# Antibody Fv mutations against a glutathione S-transferase family protein

The target is a glutathione S-transferase family protein from Pseudomonadota: MIDRRIEAEGFASVMEAIRNTVAGLKDCAIAGPHSYAQIQDLIARSKQRVANFYSDLEQSLKTSAYVAGKGFSVADITTLVTIDFAINAISMPIPETAEAVKTWYAKVAARPSSQA

Starting Fv, with heavy (H:) and light (L:) chains each numbered sequentially: VH: QVQLQQSDAELVKPGASVKISCKASGYNFTVFDIHWAKQKPEQGLEWIGYIDPYNGKTKYNEKFKGKATLTADKSSSTAYMQLNSLTSEDSAVYFCKRSVLAHWGQGTTLTVSS VL: DIQMTQSPASLSVSVGETVTITCRASENIGNKLAWYQQKQGKSPQLLVYAATKLGDGVPSRFSGSGSGTQYSLKINSLQSEDFGSYYCQHSYTLPHTFGGGTRLEIK

Predicted structure:
Amino acid sequence: MIDRRIEAEGFASVMEAIRNTVAGLKDCAIAGPHSYAQIQDLIARSKQRVANFYSDLEQSLKTSAYVAGKGFSVADITTLVTIDFAINAISMPIPETAEAVKTWYAKVAARPSSQA
Amino acid sequence: QVQLQQSDAELVKPGASVKISCKASGYNFTVFDIHWAKQKPEQGLEWIGYIDPYNGKTKYNEKFKGKATLTADKSSSTAYMQLNSLTSEDSAVYFCKRSVLAHWGQGTTLTVSS
Amino acid sequence: DIQMTQSPASLSVSVGETVTITCRASENIGNKLAWYQQKQGKSPQLLVYAATKLGDGVPSRFSGSGSGTQYSLKINSLQSEDFGSYYCQHSYTLPHTFGGGTRLEIK
């Protein structure tokens, strides 16, 4: 059974932080055809959710080679992209203590499909 | 492919300084620390220190404090090691290495000679 | 500093033999140990990380074992390309010290 909940929560949390932070997304804090104002206090909670995502991912990768199980899948690509956004857009790098995440990141980022 | 490409061999006089570069490609440079090591001919490896390219944080082996200075430039994905006040004891091959699933640079030979 | 005592310092063996190289840490390093191979004139290359996990593309004739303060690298059925120097290194605390090395030579 593929568990996509960690991946989905991570992506949602990072996007929430980005959309409420980036000046070019004023009044576009939620994707879609309607206007939504950015909420400053939400940025702090979103970053807390990203920290929890790193923690949950670390625990999962201690016992699983890949995000969705034993084999490489699109879940790994989505998670890699999520982490790259966390690093580059909201200044939340992989925690120094997250050794399993870092090892996984190194393996996944080296694959040709991850670099396309 | 992950690659660490180091600058060319250096021949320098005692008392000079040298700056060795280590250009990373094939991965996100800021995610992993860059470590440096020294190897004299027919001798083992000696750990010098590391730099976190994300924030510039460094740690040094006590033996190399004052001798080596580590920096990184995110925009060029390049780490640097400056060696100061060179003596013949600094003649060695110097390697850079990525911290996780280690990939090593090819080495930079430094010769300090009168 | 944690001292890494590597033995033997050198070893002469024939192709096809099985070799064990050991590394003793002066204190528990929690399996934060890597093994590297260095051929003459080349940079080191990763063989084993986290004491027991093979690096990418490393032949299965290599294996790492151990825990606590005692660690081993085993090479089954030596091939001609396996001759060279071998180093352990811990990453448990700073400084990340290396073992003294083992030179593996053709007998």
């Amino acid at each position: 059974m593929i568990d996509r909940r960690i991946e989905a929560e991570g992506f949602a949390s990072v996007m929430e932080a980005i959309r409420n932070t980036v000046a070019g997304l004023k009044d576009c804090a939620i994707a879609g055809p309607h206007s939504y104002a950015q909420i400053q206090d939400l940025i702090a909670r979103s970053k807390q959710r990203v920290a929890n995502f790193y923690s949950d991912l670390e625990q999962s990768l201690k016992t699983s080679a890949y995000v969705a199980g034993k084999g490489f899948s699109v879940a790994d690509i989505t998670t890699l992209v999520t982490i790259d956004f966390a690093i580059n857009a909201i200044s939340m790098p992989i925690p120094e203590t997250a050794e399993a995440v870092k090892t996984w990141y190194a393996k996944v980022a080296a694959r040709p499909s991850s670099q396309a | 492919q992950v690659q660490l490409q180091q600058s060319d061999a250096e021949l320098v006089k005692p008392g000079a300084s040298v700056k060795i570069s280590c250009k990373a490609s094939g991965y996100n440079f800021t995610v992993f620390d860059i470590h440096w090591a020294k190897q004299k001919p027919e001798q083992g490896l000696e750990w010098i220190g590391y730099i976190d390219p994300y924030n510039g944080k460094t740690k040094y082996n006590e033996k190399f404090k004052g001798k080596a200075t580590l920096t990184a430039d995110k925009s060029s994905s390049t780490a640097y090691m400056q060696l100061n006040s060179l003596t013949s004891e600094d003649s060695a091959v110097y390697f850079c290495k990525r911290s996780v699933l280690a990939h090593w640079g090819q080495g930079t030979t430094l010769t300090v000679s009168s | 500093d944690i001292q890494m005592t590597q033995s033997p310092a050198s070893l002469s063996v024939s192709v096809g033999e099985t070799v064990t190289i050991t590394c003793r840490a002066s204190e528990n390093i929690g399996n934060k140990l890597a093994w590297y191979q260095q051929k003459q004139g080349k940079s080191p290359q990763l063989l084993v990380y986290a004491a027991t996990k093979l690096g990418d593309g490393v032949p299965s004739r290599f294996s790492g074992s151990g825990s606590g303060t005692q660690y081993s690298l085993k090479i089954n059925s030596l091939q001609s390309e396996d001759f060279g120097s071998y180093y352990c290194q811990h990453s448990y605390t700073l400084p990340h010290t290396f073992g003294g090395g083992t030179r593996l030579e053709i007998k």

All structures and changes in binding described here are computed predictions, not measurements.

## Trial 1

H:T30->V replaces a CDR-H1 threonine that grazes target I87. The variant is predicted to bind far more weakly than the parent sequence, meaning the best design so far, and is dropped. No reliable pose emerges, so contacts cannot explain why exchanging a hydroxyl for a methyl costs so much.

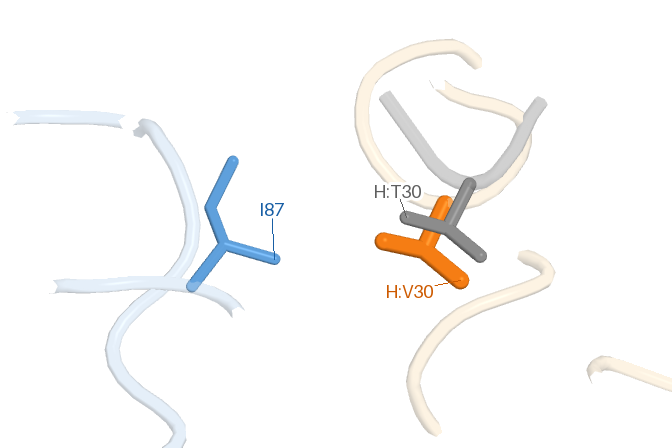
H:T30->V beside target I87, with the old side chain gray, the new one orange and target residues blue. The close-ups each come from a single predicted structure, whose polar contacts are dashed; some don't hold up in repeat predictions, and the text doesn't count them.

## Trial 2

H:F32->N/H:V100->I/H:L101->F alters three residues facing a target helix. In CDR-H1, H:F32 rests against target K102, Y105 and A106; in CDR-H3, H:V100 meets target K102 and T103, and H:L101 meets target A106 and K107. Predicted binding is much weaker, and the parent sequence stays. The Fv cannot be placed confidently. Lost aromatic packing or crowding by the larger CDR-H3 residues could be responsible.

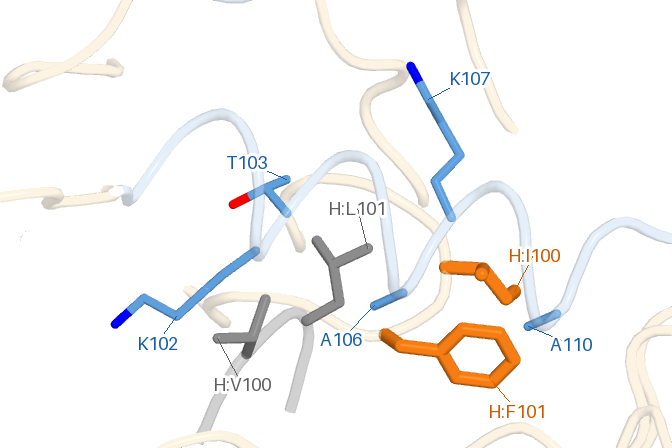
H:L101->F/H:V100->I with target K102, T103, A106, K107 and A110.

## Trial 3

H:N28->T/H:V100->H/L:K32->Q changes a CDR-H1 contact with target Y105, the valine against target K102 and T103, and a CDR-L1 salt bridge to target E99. This combination is predicted to bind far more weakly and is discarded. Its pose is uncertain. Glutamine cannot preserve the charge pair, and histidine is bulkier and more polar than valine, but neither effect is isolated.

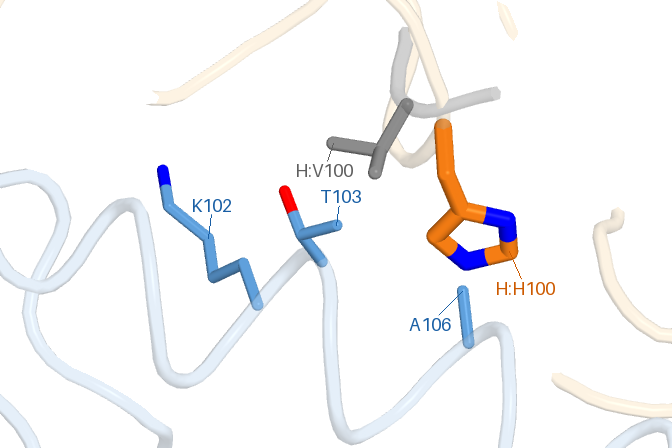
H:V100->H with target K102, T103 and A106.

## Trial 4

H:N28->S/H:Y54->A/H:R98->N shortens the asparagine against target Y105, a CDR-H2 tyrosine lying on target I87 and P93, and a CDR-H3 arginine that brushes target A106. The model has this variant binding much more weakly, so the parent sequence stands. No dependable complex is obtained; removing the ring from a nonpolar patch is one plausible cause.

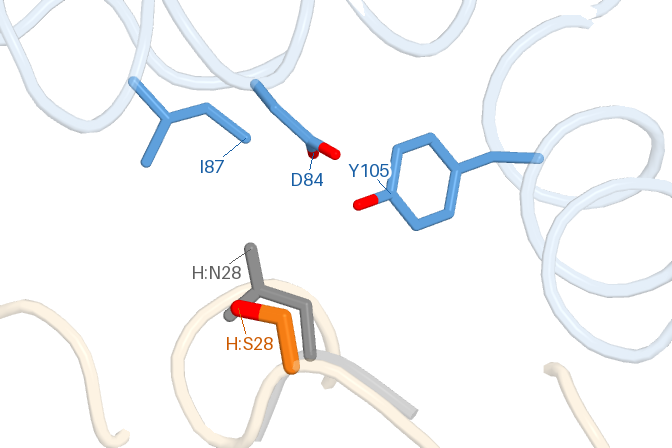
H:N28->S, superimposed on the parent pose, with target D84, I87 and Y105.

## Trial 5

L:G30->N adds a side chain at a CDR-L1 position with no persistent target contact. The variant is predicted to bind about as tightly as the parent sequence, which is retained. Asparagine also finds no lasting partner, suggesting that this position lies outside the interface.

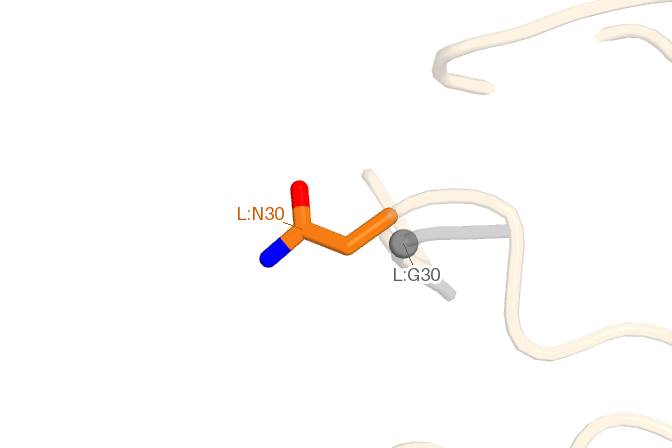
L:G30->N, with no target residue near enough to be drawn.

## Trial 6

H:F32->D puts a carboxylate in place of the ring against target K102, Y105 and A106. The Fv is predicted to bind more weakly, and the mutation is dropped. The pose changes, leaving aspartate in only glancing contact with target T103 and K107. Nearby lysines apparently do not make a short acid an adequate substitute for aromatic packing.

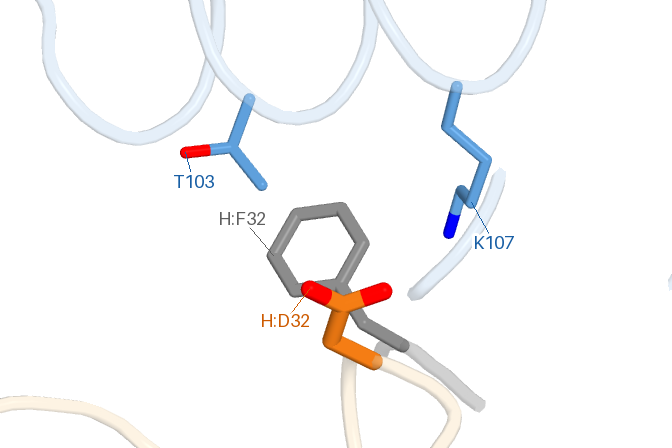
H:F32->D with target T103 and K107, the old binder superimposed on the new pose.

## Trial 7

H:T30->S/H:V31->L/H:L101->N changes the threonine skirting target I87, its CDR-H1 neighbour against target Y105, and the leucine on target A106 and K107. Much weaker binding is predicted, and none of the mutations is kept. The complex is not reliably defined. Polar asparagine may suit the leucine's site poorly, although either CDR-H1 mutation could contribute.

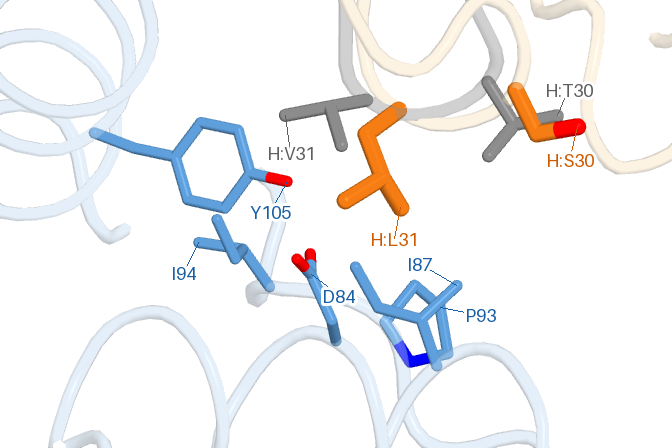
H:V31->L/H:T30->S, overlaid on the parent pose, with target D84, I87, P93, I94 and Y105.

## Trial 8

H:F32->Y adds a hydroxyl to the ring contacting target K102, Y105 and A106. This variant is predicted to bind far more weakly and is set aside. It has no convincing pose. The ring tip may lack room for a hydroxyl, or a hydrogen-bond partner to offset its burial.

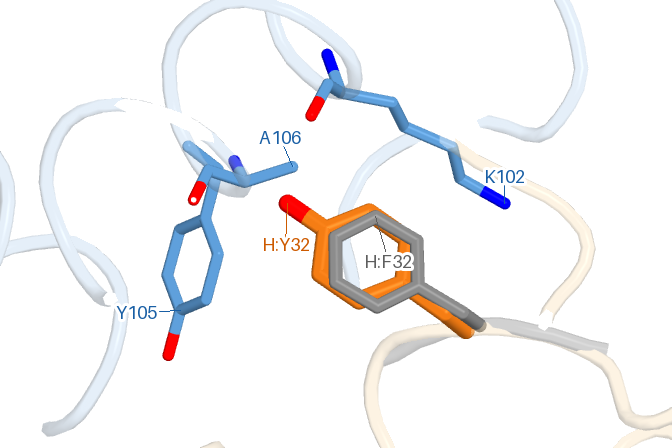
H:F32->Y, overlaid on the parent pose, with target K102, Y105 and A106.

## Trial 9

H:F32->E substitutes a flexible acid for the same ring on target K102, Y105 and A106. Computed binding is far weaker, leaving the parent sequence in place. No trustworthy contacts can be assigned. Like aspartate, glutamate probably fails to replace the broad nonpolar face of phenylalanine.

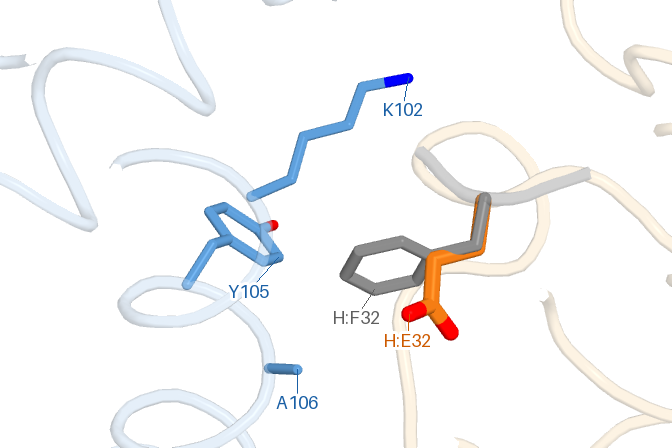
H:F32->E, overlaid on the parent pose, with target K102, Y105 and A106.

## Trial 10

H:Y54->M exchanges the ring on target I87 and P93 for a flexible thioether. The variant is predicted to bind much more weakly and is not kept. Its placement is unresolved, but the outcome suggests that hydrophobicity alone is insufficient and that this patch prefers a flat, rigid partner.

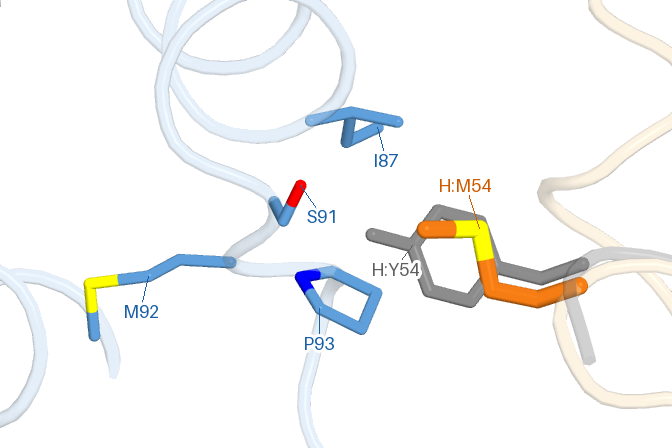
H:Y54->M with target I87, S91, M92 and P93.

## Trial 11

H:T30->V/H:D52->N/H:Y54->F changes the threonine grazing target I87, a CDR-H2 aspartate without stable target contact, and the tyrosine on target I87 and P93. The combination is predicted to bind more tightly and becomes the parent sequence.

H:V30 still grazes target I87, H:N52 lightly contacts target E96, and H:F54 adds target S91 to the ring's partners. Neutralizing the aspartate may ease repulsion from target E96, while losing the tyrosine hydroxyl may let the ring settle against the loop. No single mutation can be credited. H:T30->V is strongly unfavorable alone in trial 1, so its effect appears to depend on context.

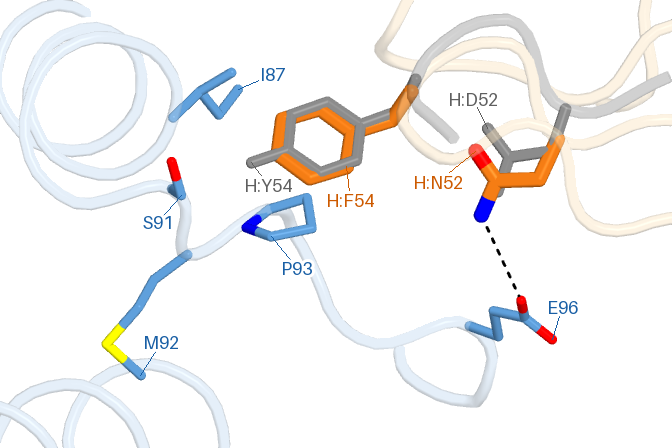
H:Y54->F/H:D52->N with target I87, S91, M92, P93 and E96.

## Trial 12

H:S99->E introduces an acid at a CDR-H3 position with no consistent target contact. Tighter binding is predicted, and the mutation joins the parent sequence. Glutamate makes no steady contact either, and a hydrogen bond from H:N28 to target Y105 disappears, so the contacts do not explain the gain. Longer-range attraction to target K102 is one possibility.

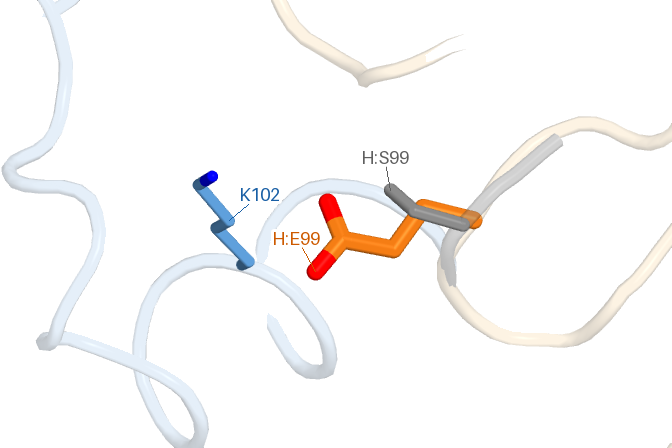
H:S99->E with target K102.

## Trial 13

H:F32->R/L:K32->N/L:D56->R replaces the ring on target K102, Y105 and A106, the lysine paired with target E99, and a CDR-L2 aspartate brushing target K107. The variant is predicted to bind far more weakly and is discarded. No pose is well supported. Besides removing the ring and a salt bridge, the mutations introduce arginines that target lysines may repel.

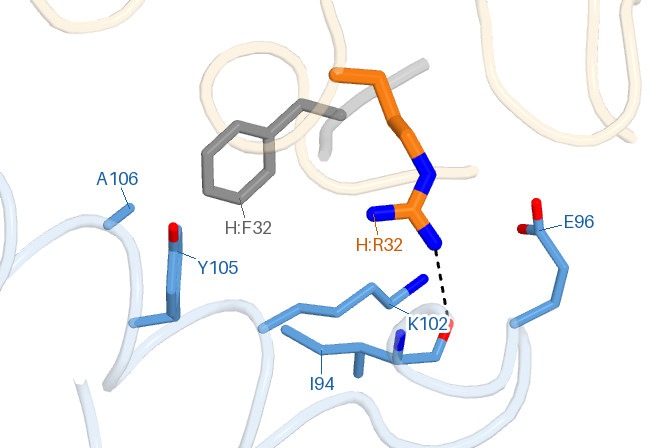
H:F32->R with target I94, E96, K102, Y105 and A106.

## Trial 14

H:L101->R replaces a leucine that now lies against target T103, A106 and K107. Predicted binding weakens sharply, and leucine is retained. The Fv has no reliable placement. A long cation probably fits this compact packing site poorly, especially beside target K107.

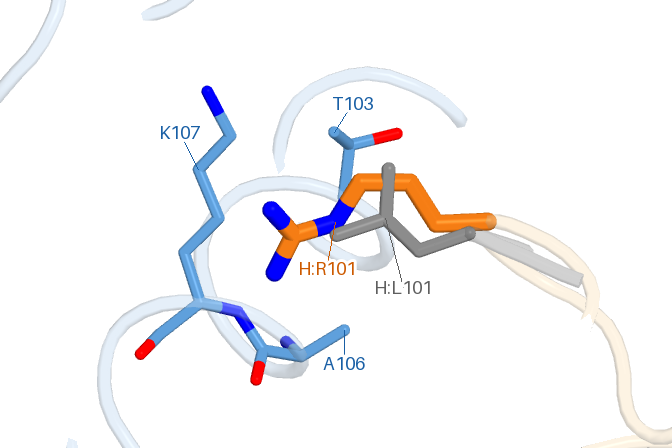
H:L101->R, overlaid on the parent pose, with target T103, A106 and K107.

## Trial 15

H:F54->Y/H:K57->R/H:E99->T alters the ring on target I87, S91 and P93, a CDR-H2 salt bridge to target E96, and the CDR-H3 glutamate, which has no steady partner. This Fv is predicted to bind much more weakly, so the parent sequence remains.

H:R57 keeps the salt bridge, H:T99 makes no lasting contact, and H:Y54 retains target I87 and P93 but loses S91. Undoing two previously adopted mutations may account for the decline, though the small contact change hardly explains its size.

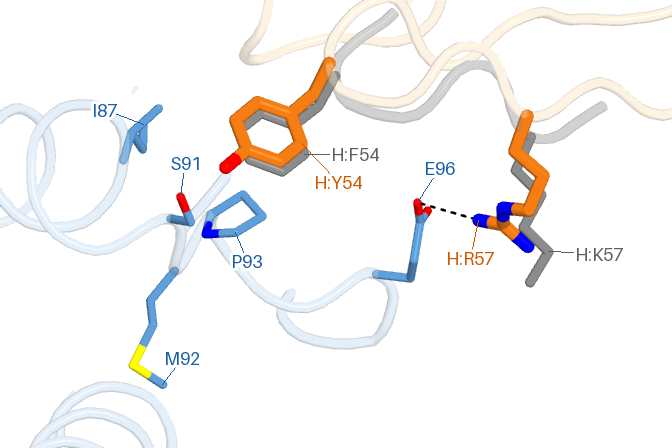
H:F54->Y/H:K57->R with target I87, S91, M92, P93 and E96.

## Trial 16

H:F32->T/H:Y50->T/H:L101->D replaces the ring on target K102, Y105 and A106, a CDR-H2 tyrosine grazing target E96, and the leucine on target T103, A106 and K107. The prediction is for far weaker binding, and the variant is dropped. Its geometry is uncertain. Losing nonpolar packing along the helix likely outweighs any attraction between aspartate and target K107.

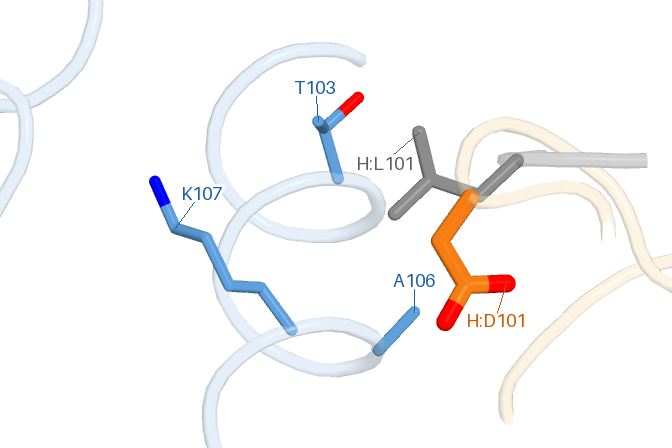
H:L101->D with target T103, A106 and K107.

## Trial 17

H:G26->L/H:F32->Y/H:F54->L changes a CDR-H1 glycine in marginal contact with target Q115, the ring on target K102, Y105 and A106, and the ring on target I87, S91 and P93. The variant is predicted to bind far more weakly and is not adopted. No credible pose results. H:F32->Y, damaging alone in trial 8, may suffice to explain this, leaving the leucines' effects unknown.

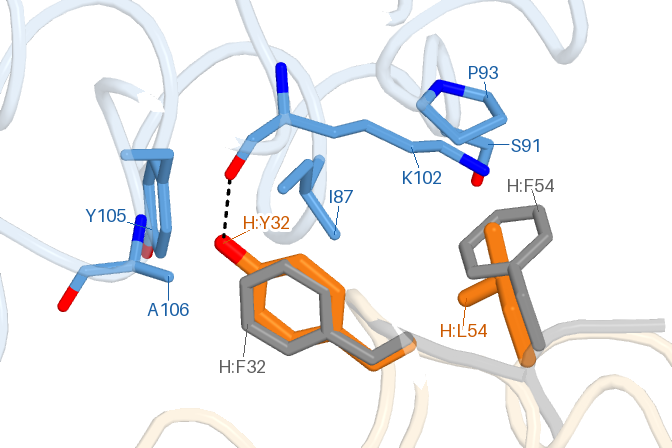
H:F32->Y/H:F54->L with target I87, S91, P93, K102, Y105 and A106.

## Final design and target preferences

The best design, from trial 12, carries H:T30->V/H:D52->N/H:Y54->F/H:S99->E. It is predicted to bind far more tightly than the starting Fv, with moderate confidence in the modelled interface.

Final sequence: VH: QVQLQQSDAELVKPGASVKISCKASGYNFVVFDIHWAKQKPEQGLEWIGYINPFNGKTKYNEKFKGKATLTADKSSSTAYMQLNSLTSEDSAVYFCKREVLAHWGQGTTLTVSS VL: DIQMTQSPASLSVSVGETVTITCRASENIGNKLAWYQQKQGKSPQLLVYAATKLGDGVPSRFSGSGSGTQYSLKINSLQSEDFGSYYCQHSYTLPHTFGGGTRLEIK

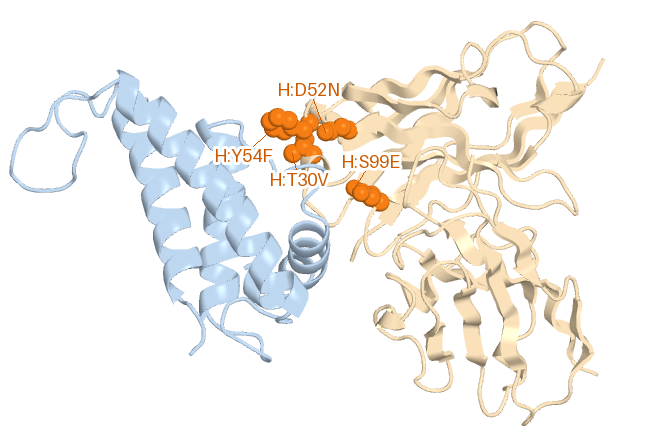
The final complex, with the target pale blue, the binder pale orange and side chains that differ from the start as orange spheres.

The predictions favor nonpolar packing by H:V31, H:F32, H:V100 and H:L101 along the target helix spanning K102 to K107, together with an aromatic ring, H:F54, over target I87, S91 and P93. Polar contacts border these patches: H:K57 pairs with target E96, L:K32 pairs with target E99, and framework L:Y49 rests on target T103 while hydrogen-bonding to K107. None of these three binder residues is tested alone. H:F54 is favored as a set with H:V30 and H:N52, whereas H:E99 helps as a single mutation despite lacking steady contact.

The predictions disfavor acids or even tyrosine in place of H:F32, arginine in place of H:L101, and methionine in place of the ring at H:54. Every combination that replaces H:F32 or H:L101 also fares poorly, so the modelled preference is to preserve these side chains and adjust the residues around them.